Interviewer: How does a small helical binder grip a surface that crowds arginines and lysines around a phenylalanine, with glutamates close by? That is the problem posed by this Rrf2 family transcriptional regulator from Sporomusaceae.

The target is: MHFTQATDYAFRIVLHLAAKPPGTIVSGQEIAKQEQVPVQFLRKVMRFLNRAGLVRSHRGVEGGFVLNRQPEGISLLQVIEAMEGPVELSRCLVSADGCKIGCSRVCPVHEALQGVQATLLDSLHGIEFASLAARRREFQKNERQEGES

The starting minibinder, 74 residues long, is: HLTPAEDARLERERAAVKQAEDENVDRYHEVRREYRRTGSEALRREAEEIDRYLDELNRRKQAIGRIDDAHDAQ

Co-folded model of the target and the binder:
């Protein structure tokens, strides 16, 4: 499994918003600067995140972006699927009967890979941005303590 | 406030834009996956064309939102 550069930026953006107090509107310029996201990627990522219902935009001079769900309701899987589409481990999992070597109905390898994919998706779904934001705050707290020593 | 006729027209346009967006996002992801597998420049260009169209659809969504905002302010 290999995520695009745009997906890496999407993680940074959602984490940035999730670390803010609920309902905080953050300008695109601030996000781009703080998370080192090129402006072209920012627009594209926000379009996909908005379409997926994870982020919404506010118009005007004081405009920007805000989470459209609680950080507890935003998983790694949701951000990945917004940016990449459905996750699959192999070509044989692309369709329910899509084995290229002709054994789809009774293939034990296909069955095993379905199980592995289900476990992977469950793991990604279980990782919420509320937890990631809390973890980022712990890293920042530890960094300040080390810098003071 | 929008008249019933204006509201119905905007709702039809909103639905049409949403349908086009959903279809093209699915196609975009399919083309991108095939590009990653093959390295085909034709598939890269197709993905870029779809991306530009998605930008256009997003602009239409924003335009519909501005019309709604203007009428709510009356």
């Amino acid at each position: 499994m290999h995520f695009t550069q745009a997906t890496d930026y999407a993680f940074r953006i959602v984490l940035h918003l999730a670390a803010k107090p609920p309902g905080t509107i953050v300008s695109g310029q601030e996000i781009a600067k703080q998370e080192q996201v090129p402006v072209q990627f920012l627009r594209k990522v926000m379009r996909f995140l908005n379409r997926a219902g994870l982020v919404r935009s506010h118009r005007g001079v004081e405009g920007g972006f805000v989470l459209n769900r609680q950080p507890e309701g935003i998983s790694l899987l949701q951000v990945i699927e917004a940016m990449e589409g459905p996750v699959e481990l192999s070509r044989c999992l692309v369709s329910a009967d899509g084995c290229k070597i002709g054994c789809s109905r009774v293939c034990p390898v296909h069955e095993a890979l379905q199980g592995v994919q289900a476990t992977l998706l469950d793991s990604l779904h279980g990782i919420e941005f509320a937890s990631l934001a809390a973890r980022r705050r712990e890293f920042q707290k530890n960094e300040r303590q080390e810098g003071e020593s | 406030h929008l008249t019933p006729a204006e509201d119905a027209r905007l709702e039809r346009e909103r639905a049409a834009v949403k349908q086009a967006e959903d279809e093209n996002v699915d196609r975009y992801h399919e083309v991108r996956r095939e590009y990653r597998r093959t390295g085909s420049e034709a598939l890269r260009r197709e993905a870029e064309e779809i991306d530009r169209y998605l930008d256009e659809l997003n602009r239409r969504k924003q335009a519909i939102g501005r019309i709604d905002d203007a009428h709510d302010a009356q």

Designer: The structures and binding effects here all come from computation, so treat them as plausible estimates, with no measurement behind them. At the start, the binder's first helix lies across target F48 and R51 and reaches the glutamates, while its second gathers several side chains around target R47.

Interviewer: What does L54->M do in the second helix?

Designer: It is predicted to impair binding. Binder L54 rests against target R47, and with the more flexible methionine the binder has no reliable placement, so there are no new contacts to explain why.

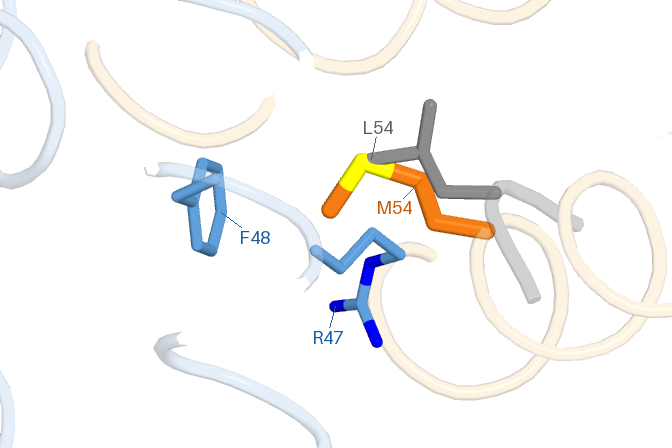
L54->M near target R47 and F48, with the old side chain gray, the new one orange and target residues blue. The close-ups each come from a single predicted structure, whose polar contacts are dashed; the description keeps to bonds found in a majority of the models.

Interviewer: And D7->Y + L54->M?

Designer: That pair is predicted to be very harmful, and the binder's position is again uncertain. The tyrosine seems to add to the damage, though binder D7 has no lasting target contact to account for that.

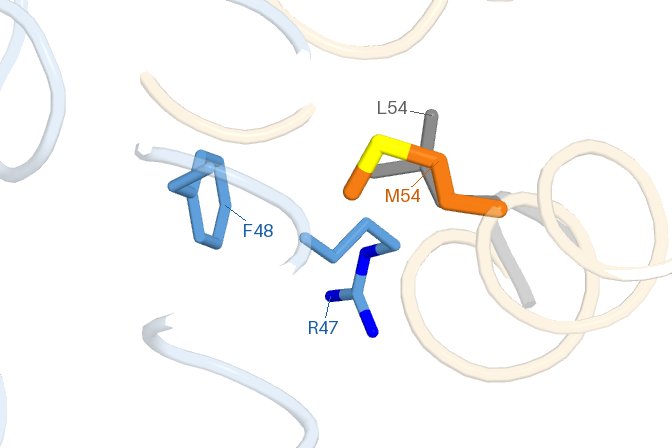
L54->M beside target R47 and F48.

Interviewer: What about Y28->W + H29->E, in the first helix?

Designer: Binding is predicted to be badly impaired. Binder Y28 hydrogen-bonds to target K44 and leans on target F48, while binder H29 lies against target M83, E84 and G85. The variant finds no convincing fit. A glutamate might be repelled by target E84, but the bulkier ring could also be responsible.

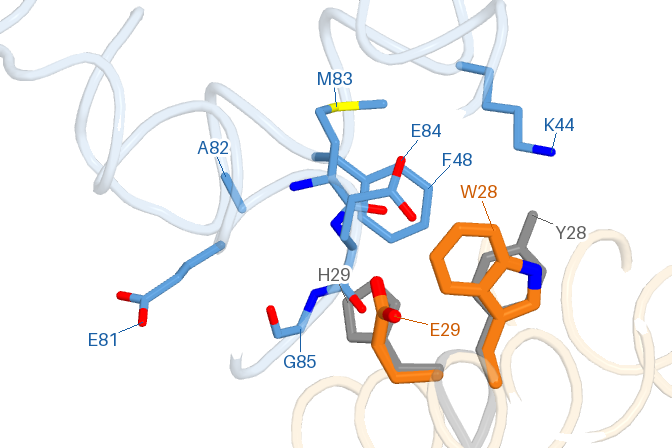
Y28->W + H29->E laid onto the earlier pose, near target K44, F48, M83, E84 and G85.

Interviewer: How does D51->N fare?

Designer: It is predicted to impair binding severely. Binder D51 forms a salt bridge with target R47, and with asparagine no dependable complex emerges. The two side chains are nearly the same size, which suggests that the negative charge matters.

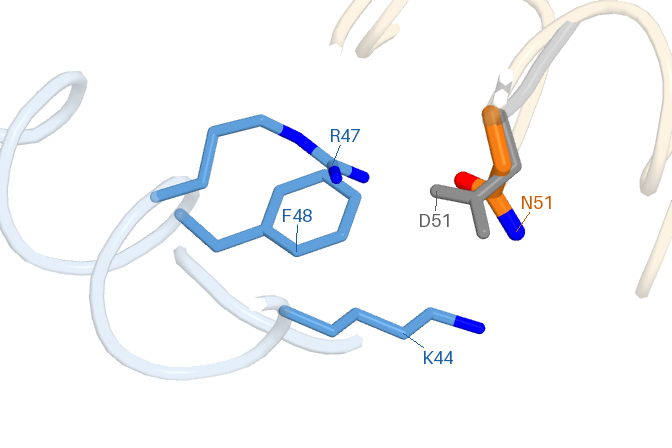
D51->N laid onto the earlier pose, with target K44, R47 and F48.

Interviewer: Suppose the swaps are V25->Y + Y28->D.

Designer: Together they are predicted to be very harmful, leaving the docking unresolved. Binder V25 and Y28 both cover target F48, and the valine also meets target R51. Enlarging one and making the other an acid may spoil that nonpolar packing.

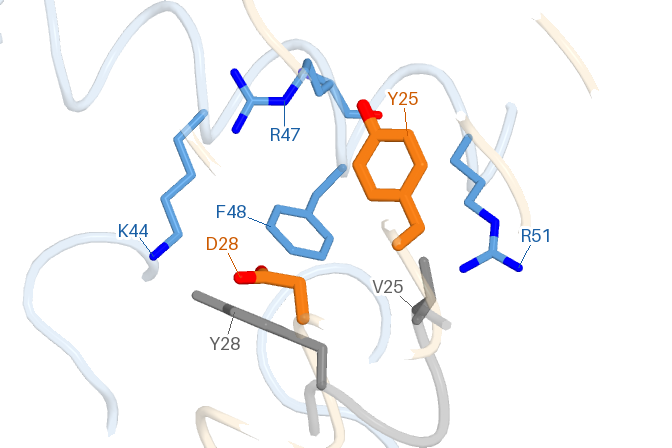
V25->Y + Y28->D among target K44, R47, F48 and R51.

Interviewer: What happens with E21->W?

Designer: This swap is predicted to impair binding greatly. Binder E21 lies against target R51, whereas the variant has no trustworthy placement. Perhaps a large neutral ring suits these basic surroundings less than an acid does. The start remains the best design so far.

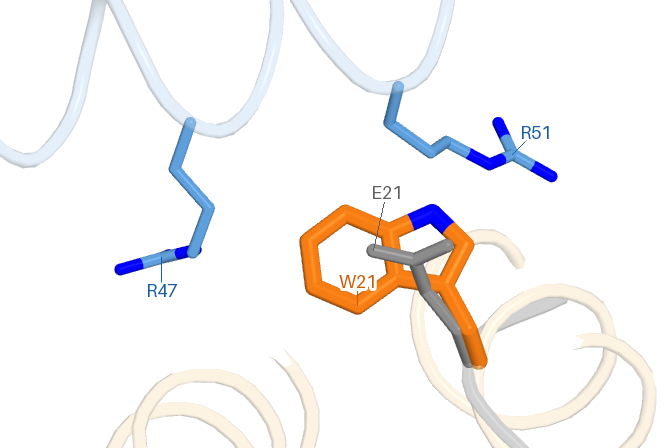
E21->W laid onto the earlier pose, beside target R47 and R51.

Interviewer: And L54->M + N58->D?

Designer: The pair is predicted to improve binding greatly. Both old residues rest on target R47. Binder M54 still does, while binder D58 forms a salt bridge with it and touches target R43. The binder shifts, bringing its E11 and R14 to target R59, moving its R32 away from the like charge of target K44, and giving up its Y28 hydrogen bond.

Since methionine alone is unfavorable, the new acid probably drives the gain, though it might need the methionine alongside. Both swaps carry forward in the best design so far.

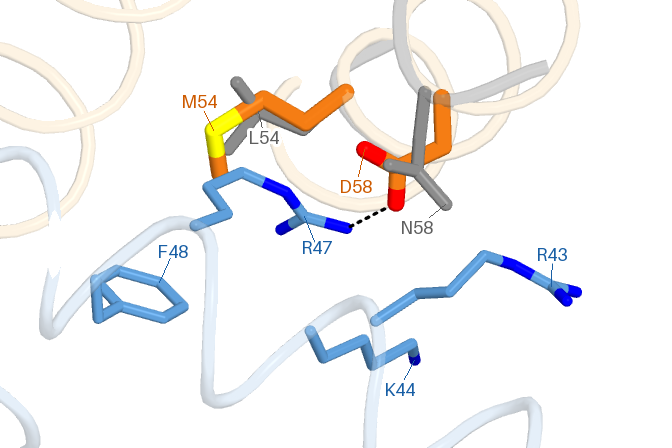
L54->M + N58->D with target R43, K44, R47 and F48, the old binder laid onto the new pose.

Interviewer: From that design, what does D22->L do?

Designer: It is predicted to be harmful. Binder D22 both touches target R51 and pairs with its charge. Leucine keeps only the packing, and binder H29 slips off target M83. The missing salt bridge is a likely cost.

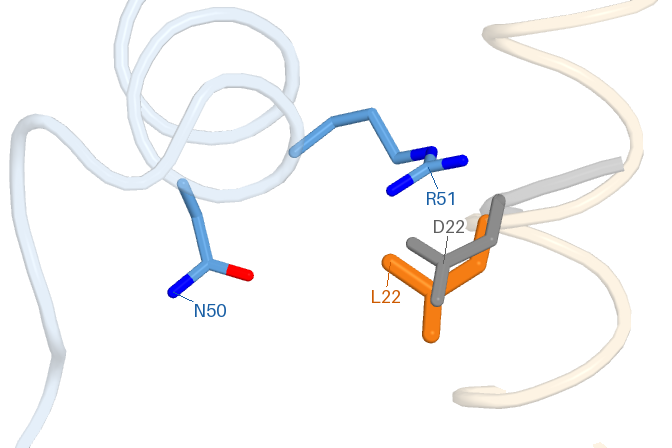
D22->L near target N50 and R51.

Interviewer: What about D22->Y + D51->G?

Designer: These swaps are predicted to impair binding. The tyrosine lies on target R51 and hydrogen-bonds to target N50, which binder K18 releases. Glycine makes no stable contact. The two aspartates' salt bridges to target R51, K44 and R47 disappear, and the new contacts apparently cannot compensate.

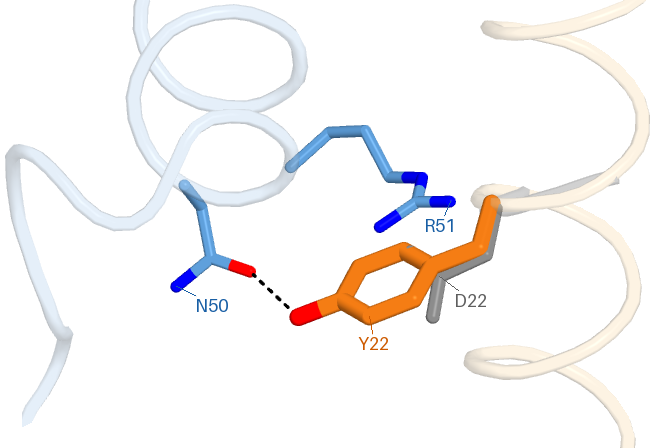
D22->Y beside target N50 and R51.

Interviewer: How about R32->L?

Designer: Leucine there is predicted to be harmful. In the best design so far, binder R32 forms a salt bridge with target E84, which leucine only grazes. Binder R36 takes over that pairing, but binder E11 and R14 lose target R59, so the cost may be spread across the interface.

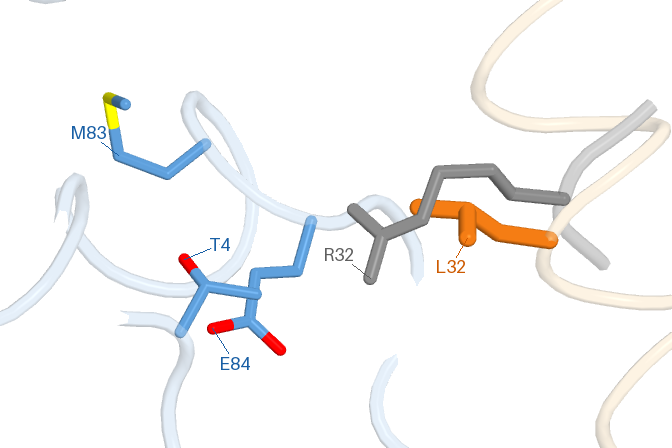
R32->L with target T4, M83 and E84.

Interviewer: And E11->R + R32->Y?

Designer: This variant is predicted to impair binding sharply. Binder E11 pairs with target R59, while arginine, sharing that partner's charge, finds no lasting contact. The tyrosine trades the bridge to target E84 for packing against target T4. Either lost charge pair could contribute.

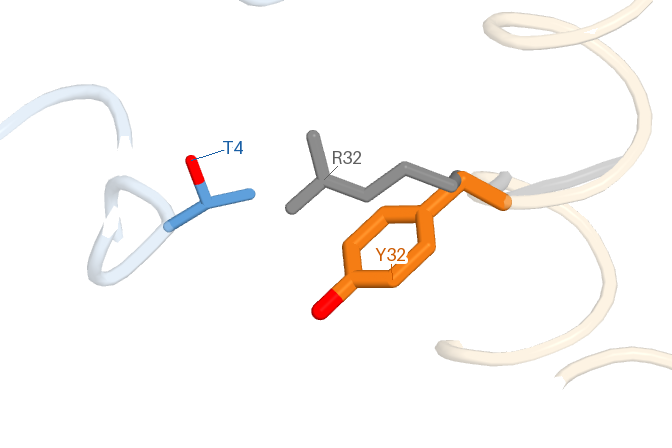
R32->Y near target T4, the old binder laid onto the new pose.

Interviewer: What comes of E11->Q + E21->Y?

Designer: They are predicted to be very harmful. Binder E11 bridges to target R59, and binder E21 now rests on target R47. With both replaced, the binder settles nowhere convincingly, possibly because it offers less negative charge to those arginines.

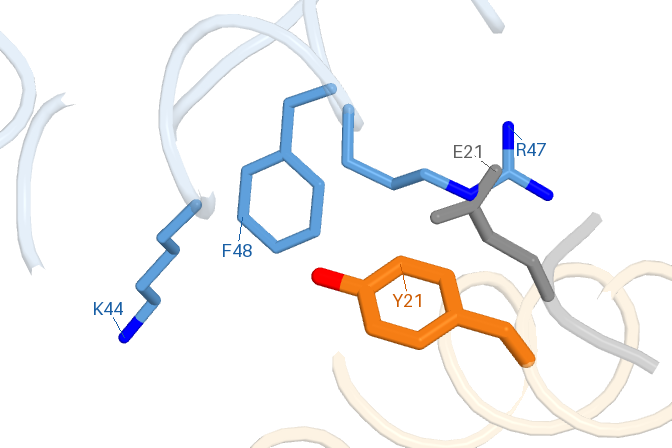
E21->Y near target K44, R47 and F48.

Interviewer: And of E21->H + D51->T?

Designer: Binding is predicted to be heavily impaired. Histidine preserves the packing on target R47, but threonine loses the salt bridges to target K44 and R47. That fits a need for an acid at binder position 51, although the histidine may share the blame.

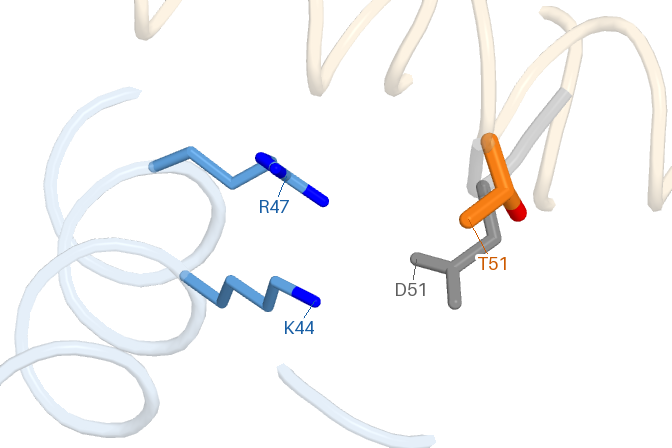
D51->T beside target K44 and R47.

Interviewer: How does M54->R + D69->E turn out?

Designer: It is predicted to be very harmful, with no well-defined complex. Binder M54 lies against target R47, so arginine would plausibly bring like charges together. Binder D69 only brushes target G60, but the effect of lengthening it cannot be separated out.

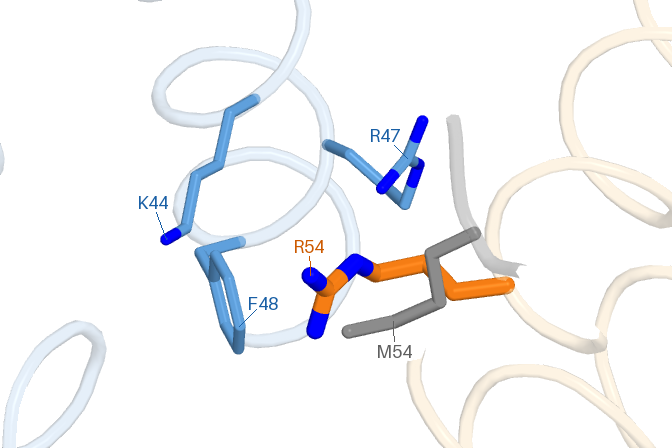
M54->R among target K44, R47 and F48.

Interviewer: What about V25->Y + D58->Y?

Designer: The two tyrosines are predicted to impair binding. Binder Y25 keeps the valine's contacts with target F48 and R51, loses target R47, and hydrogen-bonds to the backbone of target E81. Binder Y58 touches target R47 and N50 and hydrogen-bonds to target S57, but cannot form the aspartate's salt bridge. The binder also shifts, pulling its E11 and R14 off target R59. The lost charge pairs seem to outweigh the additions.

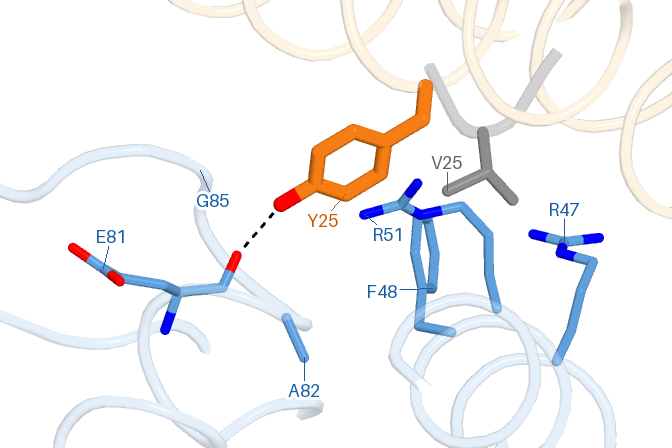
V25->Y with target R47, F48, R51 and E81.

Interviewer: And D68->L?

Designer: That swap is predicted to be helpful. Binder D68 forms a salt bridge with target R59. Leucine lies against that arginine instead, and binder D69 takes up the bridge. Arginine has a hydrocarbon stem as well as a charged tip, so this arrangement may satisfy both. Elsewhere, binder D58 moves its bridge from target R47 to target R43, and binder D22 loses its bridge to target R51. The leucine is kept.

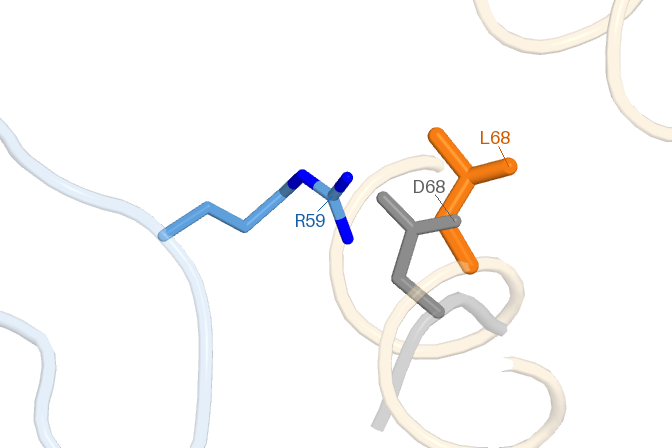
D68->L beside target R59.

Interviewer: Which design is best overall?

Designer: The one carrying L54->M + N58->D + D68->L, which is predicted to improve binding greatly over the start.

Its sequence is: HLTPAEDARLERERAAVKQAEDENVDRYHEVRREYRRTGSEALRREAEEIDRYMDELDRRKQAIGRILDAHDAQ

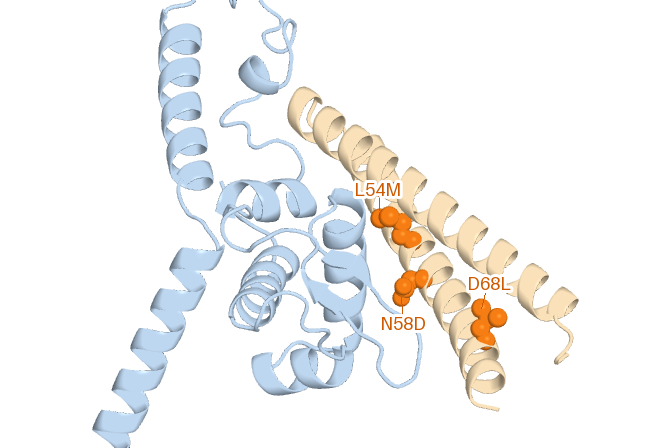
The whole final complex, target pale blue and binder pale orange, with side chains that differ from the start as orange spheres.

Interviewer: So what does this target want from a binder?

Designer: The predictions favor acids facing its basic residues: binder D51 and D55 at target K44 and R47, binder D58 at target R43, binder D22 and D26 by target R51, and binder E11, D69 and D72 around target R59. The acidic patch takes the reverse, with binder R32, R33 and R36 meeting target E84 and E88. Between these regions, binder V25, Y28, H29 and M54 cover target F48, while binder L68 gives target R59 a nonpolar neighbor.

They disfavor removing the charge at binder positions 22, 32 or 51, or putting tryptophan at 21. Paired swaps also caution against arginine at 11 or 54 and tyrosine at 25. Trading a salt bridge for packing is favored only at binder position 68, where the adjacent acid takes over the pairing.